A minibinder for a dinitrogenase iron-molybdenum cofactor protein

A protein surface made of strands and acidic loops poses a mixed chemical problem. Exposed backbone needs hydrogen-bond partners, nonpolar side chains need covering, and charged groups need compensation for the water they lose. A helical binder, whose own backbone is largely occupied, must do most of this with side chains. The target here was a Mycoplasmatota protein annotated as dinitrogenase iron-molybdenum cofactor, possibly a single domain of it. All structures and binding outcomes below were computed, and none was measured.

Target sequence: MKIALTCDHDMISEHFGHAPYFGIYEVKDNKYKLIEMIKSPGHQPGSLPKFLNELGINTLISGNMGDGAFRLFKEFGIEVIVGAKGRLDDVLKAFANGTLKSNNHVCTEHQHHHDHQH

Starting binder, 69 residues: MTEREIFRRMKEALQRFAREVEMTAEESRLARLILELLIDAEEAGRASRRQARRLMRLIRRYLRERARR

Here is the predicted structure of the unmutated complex.
């Protein structure tokens, strides 16, 4: 399986559209291997999901993402894990071992009366 | 050979090495940081004095980590 991750100085980039690089990995048998590091081609509306779709990835792992990009990935049949954080190797290990959860599609903050406070 | 071509060849060699050799987590982290610098230098067709110093520091750190095996 081929996946992409947003990368900035060996961390998952905080925002999909501003990620300076993407790491392309092959994931098989609970292991991951770097295929290529790629400079982001830029952030014109809709261009990043099309670019990544042309690379033939099955899954994108990213920090925060806007609705427009998310819908395009869904249209392309690319699975997206949103809200990932931390060092690339930690995220990659979790994904390869099946422990990286994709629960941020629904944005966890508005699910409770949240507020309590702030 | 141009500086752009030198950086491109260095980038491609490190990516090939990463695909063929098992690396520890620290080796992998250093390799990715080196690749980011090589990508930027290739795109610019040069490395600034600061970028070149950081690149050399990261390469030395990588080789030191490799030697600890």
């Amino acid at each position: 399986m081929k996946i992409a991750l947003t990368c900035d100085h060996d961390m998952i980039s905080e925002h999909f559209g501003h990620a300076p690089y993407f790491g392309i990995y092959e994931v098989k048998d609970n292991k991951y291997k770097l295929i290529e590091m790629i400079k982001s081609p830029g952030h014109q509306p809709g261009s990043l999901p099309k670019f990544l779709n042309e690379l033939g990835i099955n899954t994108l792992i990213s920090g925060n993402m806007g609705d427009g990009a998310f819908r395009l990935f869904k249209e392309f049949g690319i699975e997206v894990i949103v809200g990932a954080k931390g060092r690339l190797d930690d995220v990659l290990k979790a994904f390869a071992n099946g422990t990286l959860k994709s629960n941020n599609h629904v944005c966890t903050e508005h699910q409770h009366h949240h507020d309590h406070q702030h | 050979m141009t500086e752009r071509e030198i950086f491109r060849r260095m980038k491609e060699a490190l990516q090939r090495f990463a695909r063929e050799v098992e690396m520890t987590a620290e080796e992998s982290r250093l390799a990715r940081l080196i690749l980011e610098l090589l990508i930027d230098a290739e795109e610019a067709g040069r490395a600034s004095r600061r970028q070149a110093r950081r690149l050399m520091r990261l390469i030395r750190r990588y080789l030191r980590e490799r030697a600890r095996r």

In the starting model, the binder's first helix met the target strand around K33 to M37. Its second helix reached from the target's H9, D10 and D89 across Y21 and M37 to K39. Each round changed the working design, the best so far, at a pair of positions. Replacements always refer to the binder.

Round 1 combined R19N and L33F. R19 had packed against target I35 and hydrogen-bonded to its backbone, while its own backbone bonded to target K33. L33 had rested on target H9 and D10. With these replacements, predicted recognition of the target deteriorated sharply. F33 kept leucine's partners, but N19 retained only the K33 bond, suggesting that asparagine was too short to engage I35.

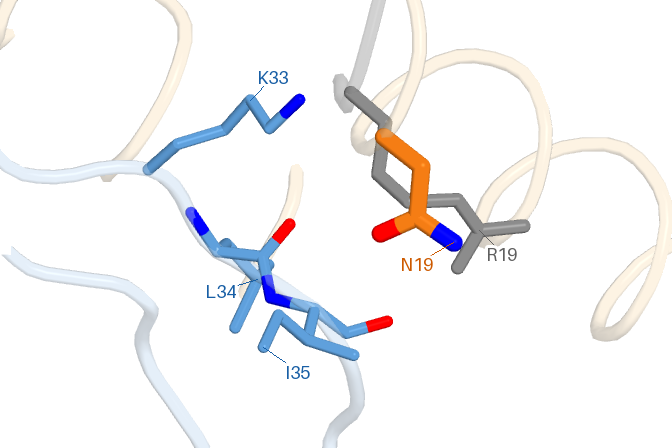
R19N beside target K33, L34 and I35, with the old side chain gray, the new one orange and target residues blue. Throughout, dashed lines are the polar contacts of just the one model drawn; only those that persist from model to model count as bonds in the text.

Round 2 tried A25L and R29A. A25 had grazed target D89 and K93, and R29 had lain against target D10, near the similarly charged R87. For predicted binding, the pair was roughly neutral, and the working design stayed. L25 settled against D89 and K93, whereas A29 only brushed D10 and D89. Either both positions were tolerant or a gain offset a loss.

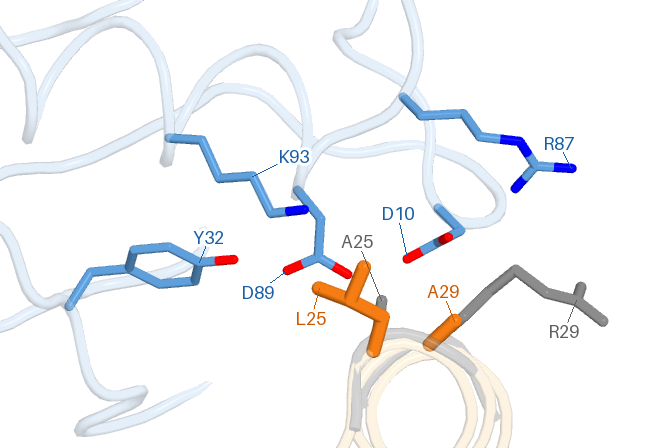
R29A and A25L with target D10, Y32, R87, D89 and K93.

Round 3 paired R29N, again replacing the arginine beside target D10, with E36G. Binder E36 had bonded to the backbone of target H9 and packed on Y21. The variant was predicted to be about as effective a binder as the working design and was not adopted. N29 leaned on target D89, G36 made little contact, and the salt bridges from binder R32 to D10 and binder D40 to K39 disappeared. New contacts from binder A18, V21 and M23 to target K33 may have compensated.

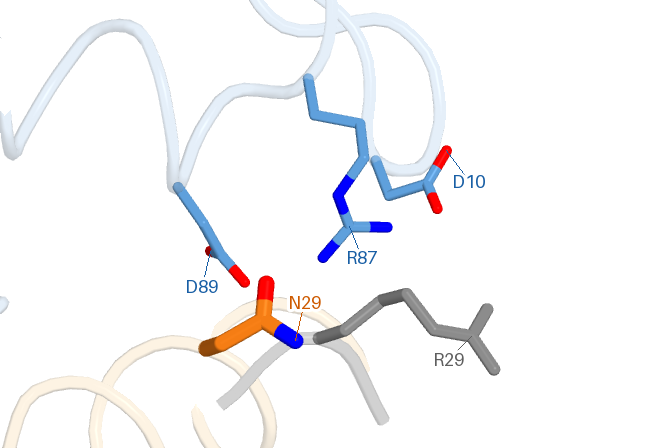
R29N with target D10, R87 and D89.

Round 4 introduced A18Q and D40I. A18 had lightly touched target K33 and L34, while D40 had hydrogen-bonded to target Y21 and paired with the charge of K39. The replacements greatly reduced predicted affinity, and no reliable bound arrangement emerged. Isoleucine could supply neither of aspartate's polar interactions, although the larger glutamine might also have interfered.

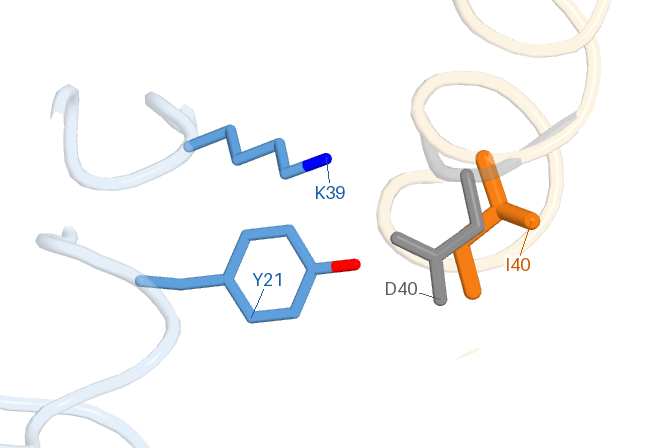
D40I with target Y21 and K39.

Round 5 made Q15D and D40L. Q15 had packed on target E36 and bonded to the M37 backbone, and D40 had held target Y21 and K39. Recognition was predicted to deteriorate severely, with the binder's placement left uncertain. Leucine again removed the polar group at 40, and aspartate at 15 would probably have been repelled by target E36.

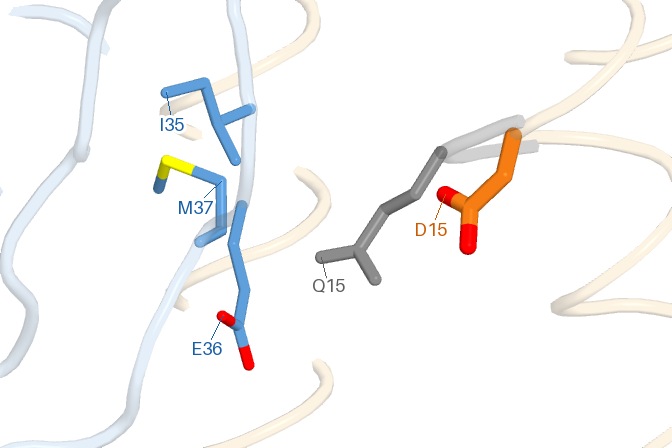
Q15D, laid onto the earlier design's pose, with target I35, E36 and M37.

Round 6 tested R19Q and A25N, replacing the arginine bonded to target K33 and I35 and the alanine near D89 and K93. For predicted binding, the combination was detrimental. N25 packed on target D89, but Q19 only skimmed the strand, and binder R32 lost touch with target M37. The missing strand hydrogen bonds were a plausible cause.

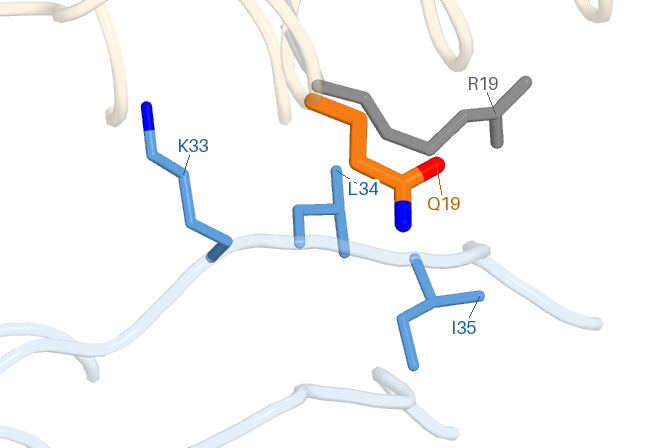
R19Q with target K33, L34 and I35.

Round 7 brought S28N and I39Y. S28 had lacked a consistent partner, whereas I39 had nestled against target Y21, M37 and K39. The variant was modelled as a much weaker binder than the working design. N28 reached target Y32. Y39 traded packing on M37 for a bond to its backbone, and binder D40 lost its salt bridge to K39. The bulky ring may have disturbed a spot better suited to isoleucine.

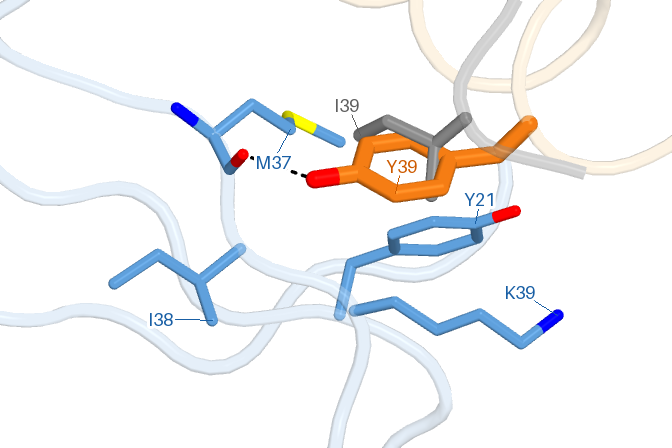
I39Y with target Y21, M37, I38 and K39.

Round 8 joined R19L to E36D. The original residues had bonded to target backbone, R19 at K33 and I35, and E36 at H9. These replacements cut predicted affinity steeply and left no trustworthy model of the complex. Leucine had no side-chain donor for I35, and aspartate kept the negative charge on a shorter arm, so either could have contributed.

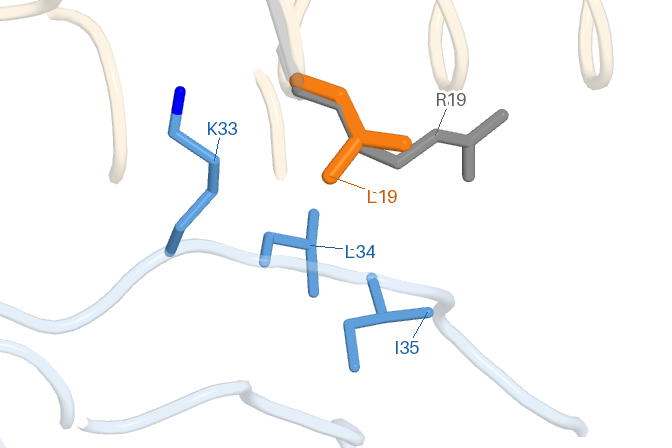
R19L, laid onto the earlier design's pose, with target K33, L34 and I35.

Round 9 combined E36D with D40A. Both original acids had touched target Y21, with E36 also reaching H9 and D40 reaching K39. Predicted recognition deteriorated greatly, and the binder could not be placed with confidence. Shortening one acid and removing the other may have loosened the second helix's hold around Y21.

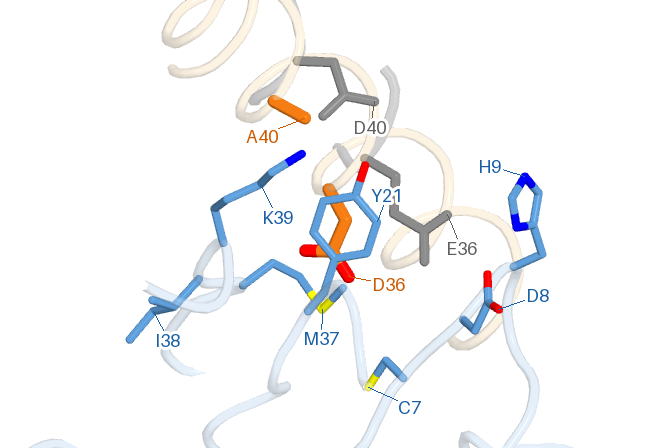
E36D and D40A, laid onto the earlier design's pose, with target residues including H9, Y21 and K39.

Round 10 tried R19K and S28R, changing the arginine on target K33 and I35 and a serine with no regular contact. For binding, the pair was computed to be strongly detrimental. K19 still packed on I35 but lost the hydrogen bonds, hinting that positive charge alone could not stand in for arginine. R28 touched target Y32 and formed a salt bridge with D89, though it also approached the positive K93.

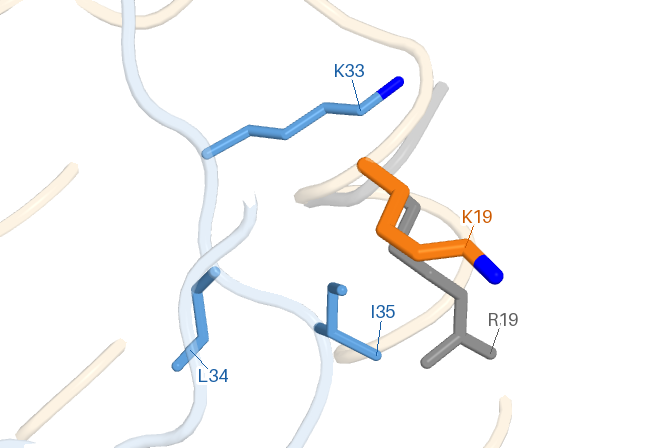
R19K with target K33, L34 and I35.

Round 11 made R19D and E36D, at the residues that had engaged target K33 and I35, and H9 and Y21, respectively. Against the working design, this variant was a far weaker predicted binder, with no dependable docked structure. Aspartate at 19 could not donate arginine's side-chain hydrogen bond, and at 36 it may have held negative charge unfavorably near the target's acidic loop.

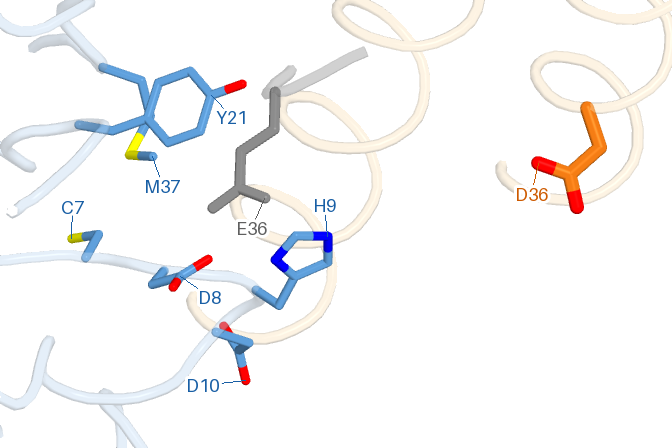
E36D, laid onto the earlier design's pose, with target C7, D8, H9, D10, Y21 and M37.

Round 12 tested I39S and E43A. I39 had covered target Y21, M37 and K39, and E43 had formed a salt bridge with that lysine. The replacements markedly reduced predicted affinity, and the binding position became uncertain. Nonpolar cover and a charge partner were removed together, so their shares could not be separated.

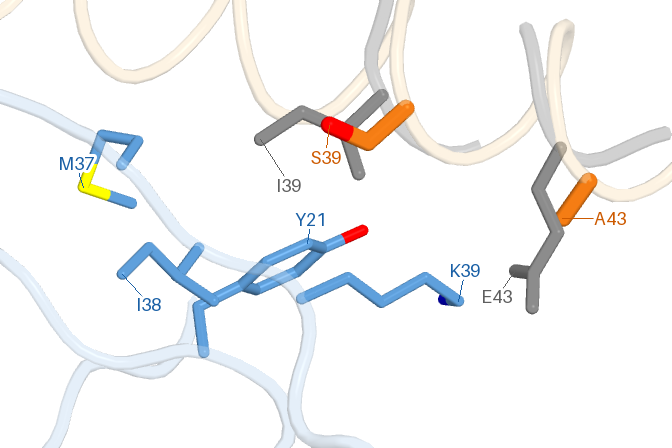
I39S and E43A with target Y21, M37, I38 and K39.

Round 13 paired R19T with E36N, where the old residues had gripped target K33 and I35, and H9 and Y21. With both made, recognition was predicted to deteriorate. T19 kept only the backbone bond to K33. N36 packed on Y21 without bonding to H9, and binder I39 slipped off Y21. Both new side chains were probably too short to reproduce the original hydrogen bonds.

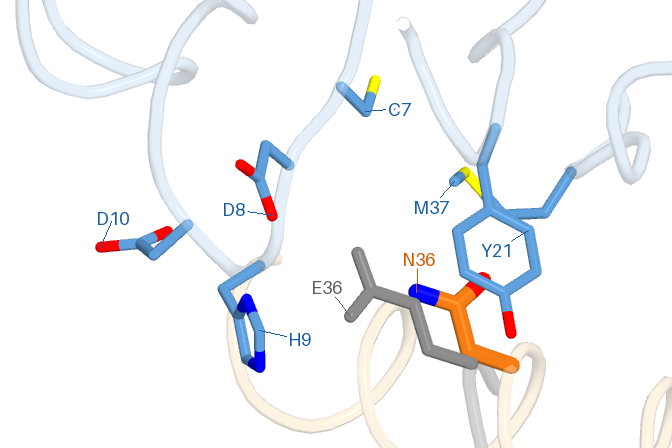
E36N with target C7, D8, H9, D10, Y21 and M37.

Round 14 introduced R32W and E36V. R32 had formed salt bridges with target D10 and D89, bonded to Y25 and packed on M37 and L88, while binder E36 had met H9 and Y21. For predicted binding, the pair was highly detrimental. W32 packed broadly, including on target C7, G23 and L34, and bonded to the H9 backbone. V36 lay on Y21 and M37. The extra packing apparently could not repay the loss of arginine's polar network.

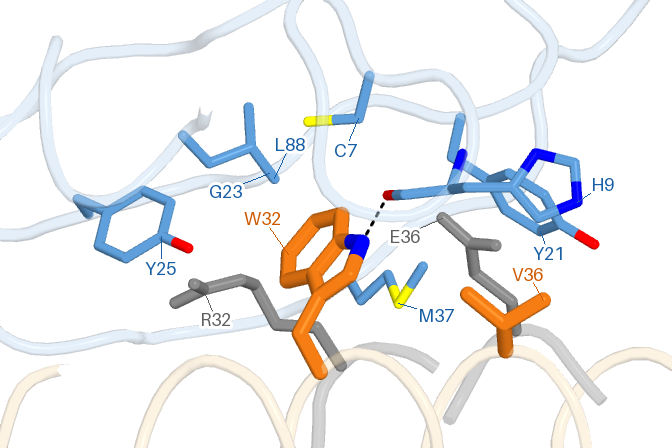
R32W and E36V with target C7, H9, Y21, G23, Y25, M37 and L88.

Round 15 made Q15H and E36Q. Q15 had contacted target E36 and the M37 backbone, and binder E36 had contacted Y21 and the H9 backbone. The variant was predicted to be a stronger binder and became the working design. H15 preserved glutamine's contacts. Q36 kept the H9 bond and Y21 packing while adding packing on H9 and M37. Keeping glutamate's length without its charge plausibly suited the nearby target D8 and D10, although H15 may also have helped.

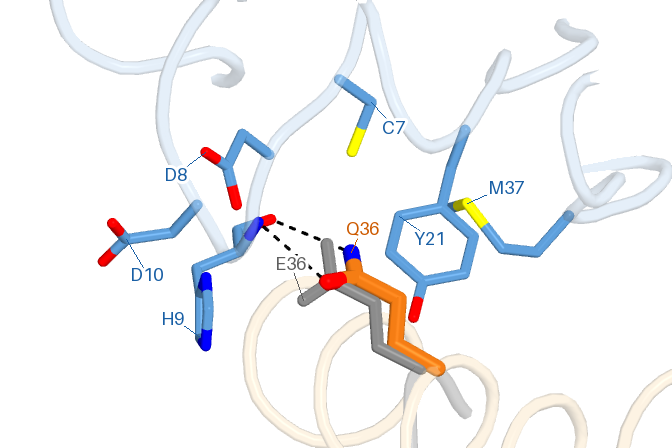
E36Q with target C7, D8, H9, D10, Y21 and M37.

Round 16 applied Q36D and I39L to this new working design. Q36 had engaged target H9, Y21 and M37, and I39 had engaged Y21, M37 and K39. The replacements greatly reduced predicted affinity, leaving no convincing bound model. Aspartate restored negative charge while shortening the reach, and leucine's different branching may have fitted less well.

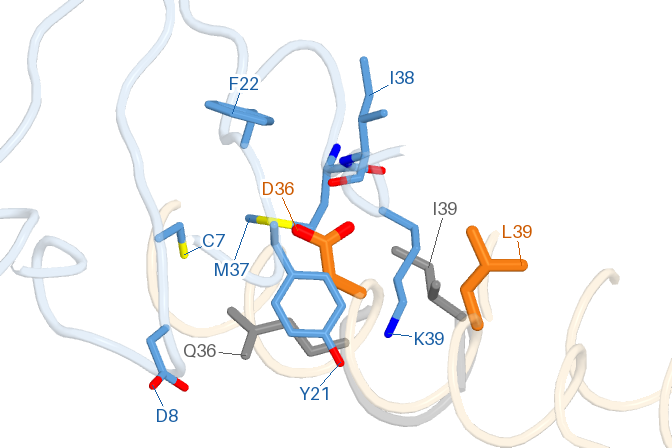
Q36D and I39L, laid onto the earlier design's pose, with target residues including D8, Y21, M37 and K39.

Round 17 combined A18V and A41L. A18 had only grazed target K33 and L34, and A41 had made no lasting contact. With these replacements, predicted recognition improved, and both were carried forward. V18 packed on L34, binder R19 gained a salt bridge to target E36, and binder E43 packed against K39. Valine may have seated the first helix more snugly. L41 still had no steady partner, so the contacts did not explain any part it played.

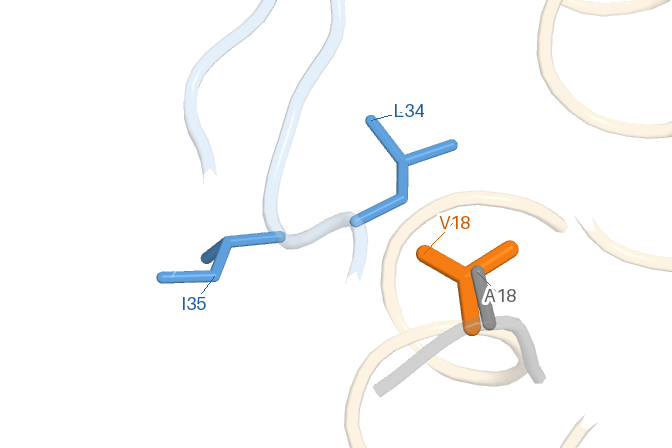
A18V with target L34 and I35.

The best design overall therefore carried Q15H, A18V, E36Q and A41L. Its predicted binding was far better than the starting design's, and its interface was modelled with confidence.

Final binder: MTEREIFRRMKEALHRFVREVEMTAEESRLARLILQLLIDLEEAGRASRRQARRLMRLIRRYLRERARR

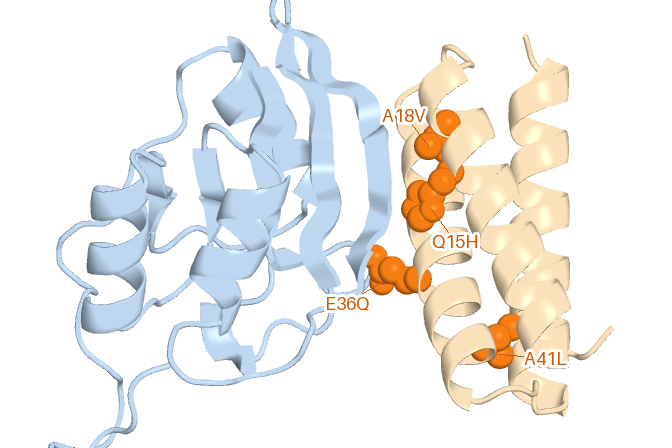
The final complex, with the target pale blue, the binder pale orange and side chains that differ from the start as orange spheres.

Because replacements came in pairs, lessons about single positions remained inferences. Along the target strand, the predictions favored arginine at binder position 19, bonding to the I35 backbone and pairing with target E36. Every variant that replaced it fared worse, even with lysine. Beside it, they favored histidine at 15 to bond to the M37 backbone and a compact nonpolar valine at 18 against L34.

On the second helix, the predictions favored arginine at 32 between target D10 and D89, and a long, neutral glutamine at 36 reaching the H9 backbone. They also favored isoleucine at 39 over Y21 and M37, aspartate at 40 bonding to Y21, and glutamate at 43 pairing with K39. Binder L33 and L35 supplied further packing throughout the successful changes, and position 29 appeared tolerant. The choices to avoid, on this computed evidence, were aspartate at 15, 19 or 36, nonpolar residues at 40, a reshaped side chain at 39, and aromatic bulk in place of the charged network at 32.